User: The target is a RES family NAD+ phosphorylase from Paracoccaceae: MPAVEAVADLRIWRILRASDLPRLMDGAHHPEGRFHHDGQPAFYCSPSPQAAGHAVAPYLRPGDGPRLLVPLRLTVAGLCDLRDPATLARLGLAGDETAVPWRPQRAAGLPATTWRASDAVRASGAPGMIYTARSAPDRWHLVLFAWNAGPGSAALAPAGPPRPFIAPG

The starting binder is a nanobody: EVQLVESGGGLVQAGESLRLSCAASGSISSFVELGWYRQPPGKQREGVAAIYSSGNILYAESVKGRFAISKANAKNTVYLQMNSLRPEDTAVYYCKVARDLRVYWGQGTQVTVSS

Co-folded model of the target and the binder:
């Protein structure tokens, strides 16, 4: 039996400055994050406007130009679903790697345990992974490693007009 | 269960064209991905062209401008038009359909391009 591949067709949300709209499809800017290092590409998906707002909140500054909330449609096949024990076994993962706090490890100069999971998925050739997270263990979470980069990558497209983003107080 | 049958492969000379067809046993109007992948001799399978339900059509850089993917929903068929073929296009070509949270693959059809 071939490995079970997970499929998604869903709406995700992104908040960005109006001046940054041409870069709507860009991934993470920092060279390190929870599931990327050394400048590896990563696109962290927000499943709701509220989740997108939470993700952007630490970066909001007074005097910033206007920001936009943009819906995107994500279609992808071949995700690694790290909630599935057979997938974990195939990748050599214990299953709790994605829940280990990565920032304290990086502050101590250690490699992030979360990178074991993302590196295993990247090496498998999958365009992304479904995982659980310590902060919201009851929900699925999704990160992409390849998007709009050719067949077999995730497809992202605008799903409606940008709207003004109003930061919660 | 969806069954996929590829046809249209064969031996051609460089610069010639081929059209591959992939007939599906079920509807292709409800899909996440309809795609063509290929496995060159001694290499891993690689993506060639795909249509996504989002409306995106993606091509491998090596085939852009030469290959065109299309579909006919009424015939449950996916096509790959391959123009200006090169020896490096030699591979077994596989049809892929992703729907209903599942991925289906065809048996493959051989394309051989001689110099």

How does it sit?

Advisor: All structures and binding changes here are computed, with no confirming measurement. Numbering runs sequentially along each chain.

In the binder's CDR2, Tyr52 hydrogen-bonds to the backbone of target Gly152 and Ser153, Ser53 to target Asp9, and Ser54 to target Thr75. Binder Tyr52 and Asn56 rest against target Ala155, while binder Ala50, Leu58 and framework Tyr37 meet the target's Gly150 to Gly152 loop. Val32 in CDR1 lies against target Val7, Thr75 and Val76, and Val103 in CDR3 against target Glu5.

User: How does a variant with binder mutations Tyr52Leu and Arg102Glu fare against the start?

Advisor: It is predicted to fare far worse. Leucine cannot make Tyr52's hydrogen bonds, and Arg102Glu reverses a charge that only grazes target Val7. No reliable pose emerges, and neither mutation can be blamed alone.

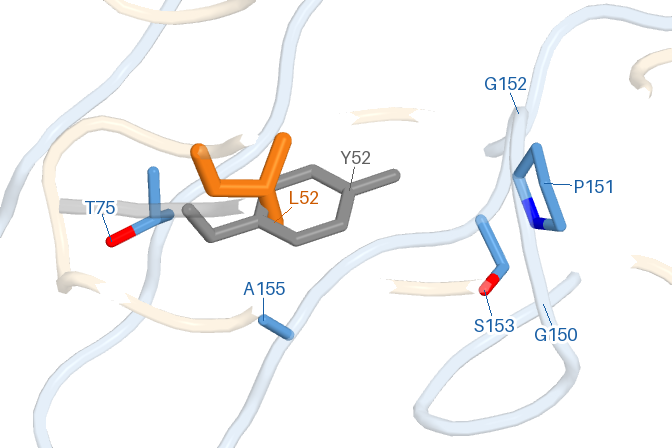
Tyr52Leu, with the old side chain gray, the new one orange, and target residues including Gly152 and Ser153 blue. In every panel, a dashed line is a polar contact in that particular model; the text follows the consensus of the predictions, so the two can differ.

User: Does Val103Ile raise binding?

Advisor: It does, in the prediction. Valine meets target Glu5, whereas isoleucine reaches target Val7 and Ala77, so its extra carbon probably covers more nonpolar strand surface. Binder Ser53 also gains a hydrogen bond to target Arg73. This variant becomes the template, the design that further mutations build on.

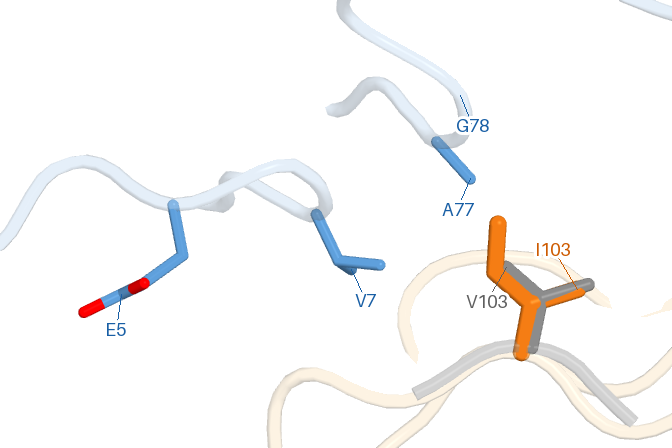
Val103Ile beside target Glu5, Val7 and Ala77.

User: Summarise the consequence of Tyr52Glu with Ser53Gly.

Advisor: Greatly reduced predicted binding. The pair removes both the ring against target Ala155 and the serine hydroxyl that bonds to target Asp9 and Arg73. The binder's placement becomes uncertain, and either loss could matter.

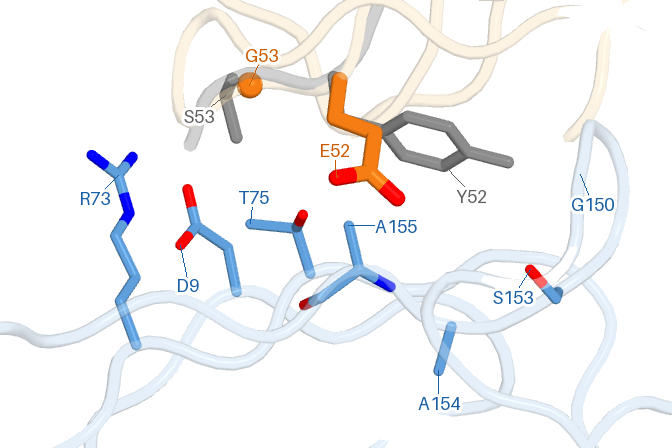
Tyr52Glu and Ser53Gly laid onto the template's pose, near target Asp9, Arg73 and Ala155.

User: What's the effect of Asn56Glu, in brief?

Advisor: Strongly negative, as modelled. The template's Asn56 hydrogen-bonds to target Asn148 and touches Ala155. Glutamate gives no dependable pose, perhaps because it replaces a neutral hydrogen-bond donor with a negative charge.

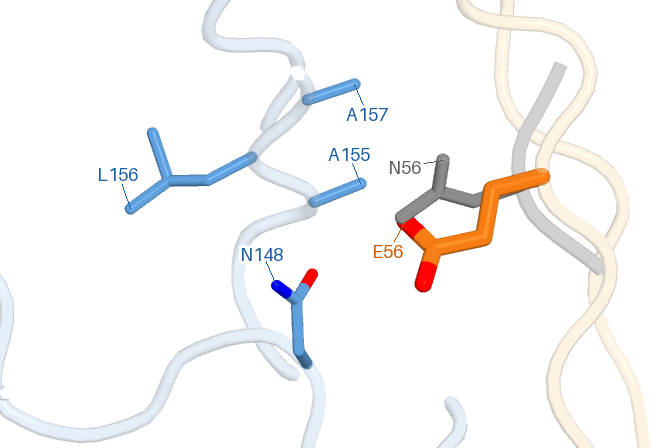
Asn56Glu laid onto the template's pose, near target Asn148 and Ala155.

User: What happens when the binder carries Tyr52Phe and Ser54Asp?

Advisor: Binding is expected to deteriorate sharply. Phenylalanine lacks the hydroxyl that bonds to the target backbone, and aspartate adds charge where Ser54 now only brushes target Arg73, Thr75 and Ala155. There is no clear pose, and the two effects cannot be separated.

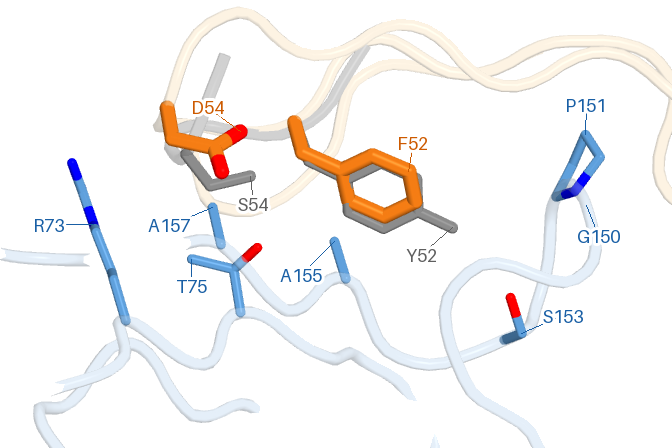
Tyr52Phe and Ser54Asp laid onto the template's pose, near target Arg73, Thr75 and Ser153.

User: Does Asn56Glu with Leu58Phe hurt or help?

Advisor: It hurts predicted binding badly, leaving the pose unresolved. Binder Leu58 lies against target Asn148, Gly150 and Pro151. Asn56Glu is already damaging alone, so this shows only that a ring at position 58 does not rescue it.

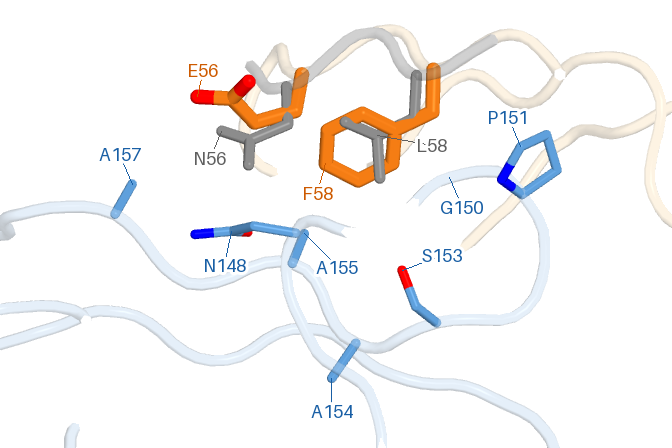
Asn56Glu and Leu58Phe near target Asn148, Pro151 and Ala155.

User: How does Ser53Tyr compare with the template?

Advisor: It fares far worse in the prediction. Binder Ser53 hydrogen-bonds to target Asp9 and Arg73, and tyrosine probably holds its hydroxyl too far out to do likewise, though no trustworthy pose shows this.

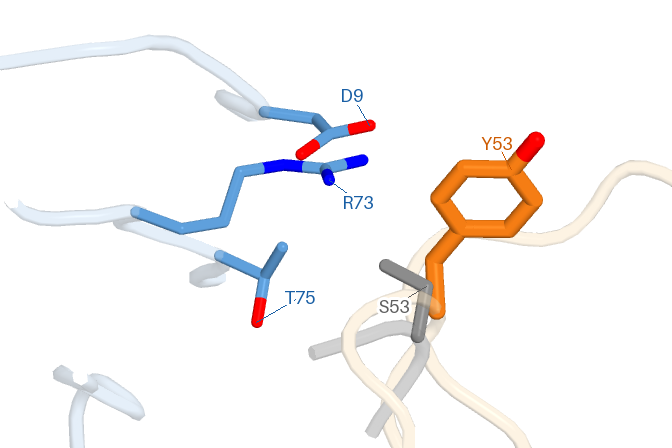
Ser53Tyr beside target Asp9, Arg73 and Thr75.

User: Does Asn56Gln raise binding?

Advisor: It is predicted to, yes. Glutamine keeps the bond to target Asn148 and the contact with Ala155, and adds a hydrogen bond to the backbone of target Leu156. Since the similarly long glutamate does poorly, the gain probably needs both reach and a neutral amide. Gln56 joins Ile103 in the template.

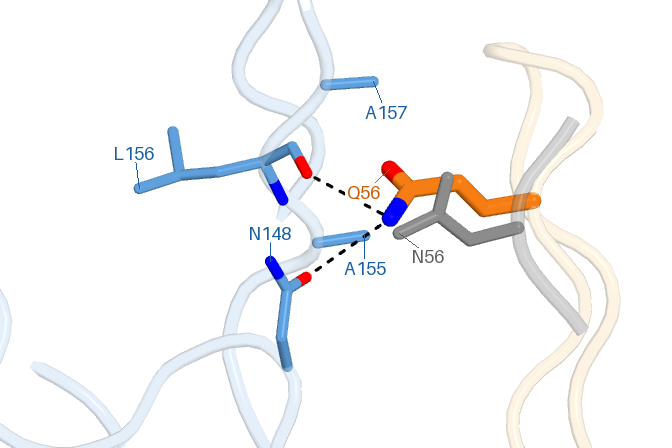
Asn56Gln beside target Asn148, Ala155 and Leu156.

User: Sum up what Ala50Phe does.

Advisor: Much weaker computed binding, with no settled pose. Alanine's methyl group sits against target Pro151, where a phenyl ring probably lacks room.

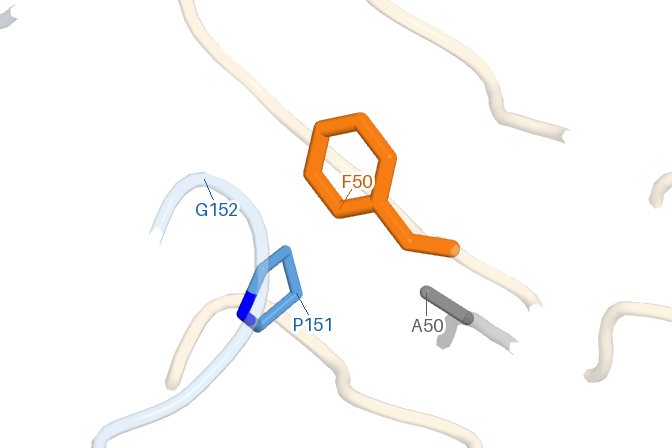
Ala50Phe beside target Pro151 and Gly152.

User: Briefly, what's the effect of Tyr52Ile with Tyr59Met?

Advisor: Positive, as predicted. Ile52 keeps tyrosine's contact with target Thr75 but gives up Ala155 and the backbone bonds to Gly152 and Ser153. Binder position 59 only skims the target loop either way.

Elsewhere, binder Val32 trades target Thr75 for Asp9, binder Lys96 gains a hydrogen bond to the backbone of target Ala77, and binder Tyr37 and Ala50 lose their packing against target Pro151. The binder may be settling differently, though the contacts don't clearly explain the gain. Both mutations enter the template.

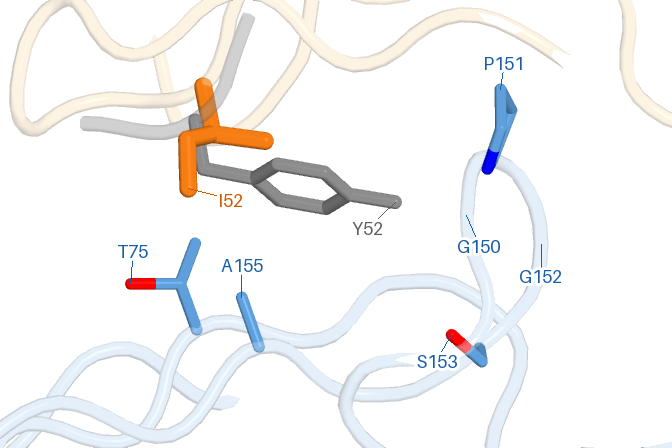
Tyr52Ile near target Thr75, Gly152, Ser153 and Ala155.

User: What happens with Ser53Gln?

Advisor: Predicted binding deteriorates steeply, and the binder cannot be placed reliably. Glutamine can form hydrogen bonds, but is probably too long for serine's place beside target Asp9 and Arg73.

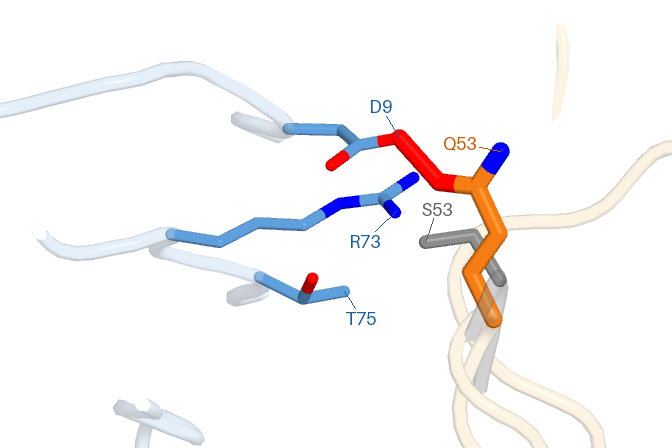
Ser53Gln beside target Asp9, Arg73 and Thr75.

User: Does Met59Tyr hurt or help?

Advisor: Neither, as modelled. Both side chains just graze target Pro151. This reversion isolates Tyr52Ile, pointing to it as the source of the pair's gain. The template keeps Met59.

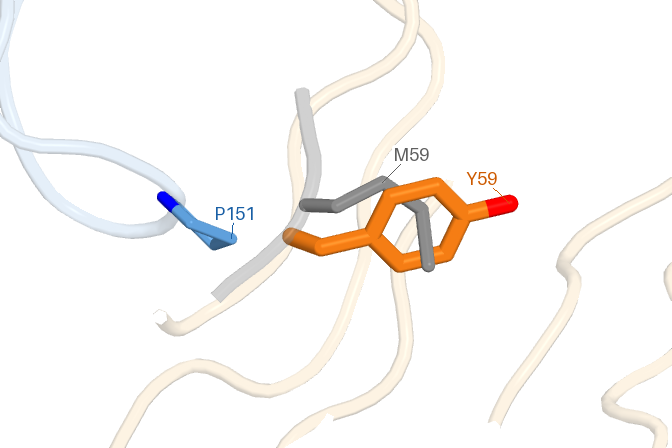
Met59Tyr near target Pro151.

User: How does Glu33Ile fare?

Advisor: It is predicted to fare far worse. Glutamate hardly reaches target Ala77, while isoleucine nestles against Val76 and Ala77, and binder Ala98 gains contact with target Val7. However, binder Tyr37 loses its packing and hydrogen bond with target Gly152, and binder Lys96 its bond to Ala77. These losses seem to outweigh the added nonpolar contact.

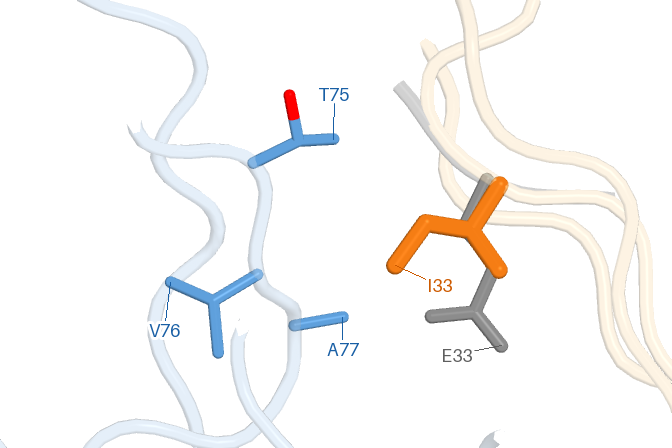
Glu33Ile beside target Thr75, Val76 and Ala77.

User: Does Val32Ala raise binding?

Advisor: No, it lowers computed binding greatly and yields no convincing pose. Valine's branched side chain rests on target Val7 and Asp9, and alanine is probably too short to fill that space.

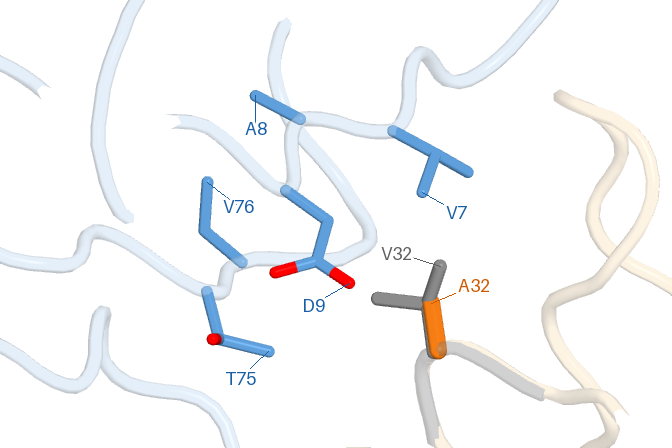
Val32Ala laid onto the template's pose, near target Val7 and Asp9.

User: Summarise the consequence of Ser53Asp.

Advisor: Sharply reduced predicted binding, with the placement in doubt. Serine bonds to both target Asp9 and Arg73. A carboxylate might suit the arginine but would probably repel the aspartate.

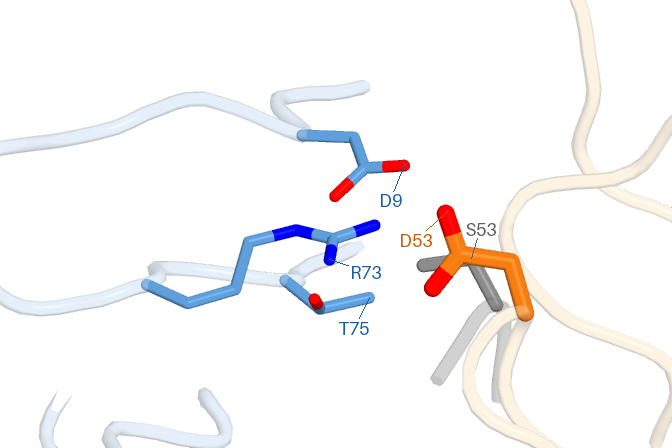
Ser53Asp laid onto the template's pose, near target Asp9 and Arg73.

User: What's the effect of Met59Arg, in short?

Advisor: Neutral, by prediction. Arginine, like methionine, makes only glancing contact with target Pro151, which probably explains the tolerance. The template is unchanged.

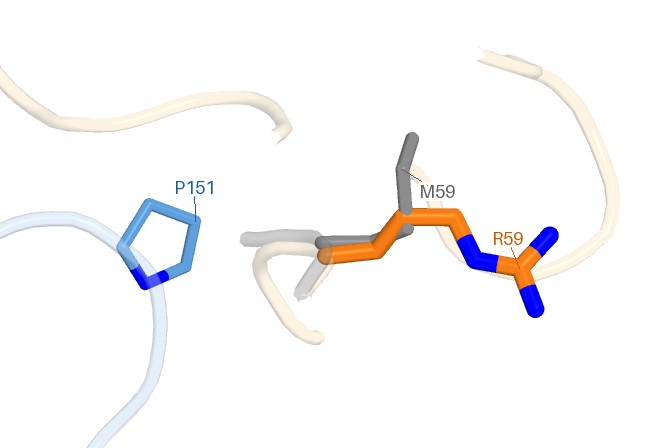
Met59Arg near target Pro151.

User: Which design is best overall?

Advisor: The template carrying Tyr52Ile, Asn56Gln, Tyr59Met and Val103Ile has a confidently modelled interface and is predicted to bind far better than the start: EVQLVESGGGLVQAGESLRLSCAASGSISSFVELGWYRQPPGKQREGVAAIISSGQILMAESVKGRFAISKANAKNTVYLQMNSLRPEDTAVYYCKVARDLRIYWGQGTQVTVSS

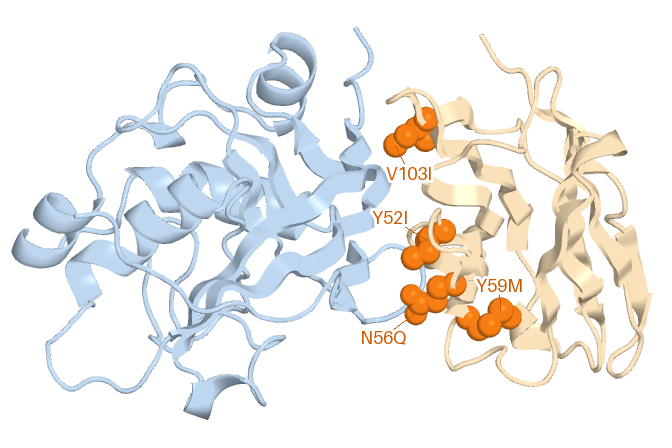
The final complex, with the target pale blue, the binder pale orange and the mutated side chains as orange spheres.

User: What does this target want from a binder?

Advisor: The predictions favor branched nonpolar side chains against the target's strands: binder Val32 on Val7 and Asp9, binder Ile52 on Thr75, and binder Ile103 on Glu5, Val7 and Ala77. Binder Leu58 covers the target loop at Gly150 and Pro151.

Among polar residues, they favor a small, neutral Ser53 bridging target Asp9 and Arg73, with binder Tyr37 and Lys96 bonding to the target backbone at Gly152 and Ala77. Glutamine is preferred at binder position 56, although it is not among the final design's main contacts. Position 59 accepts tyrosine, methionine or arginine.

On the binder, the predictions argue against bulk at 50 or 53, negative charge at 53 or 56, shrinking Val32, and adding nonpolar contact at 33 at the cost of hydrogen bonds to the target backbone.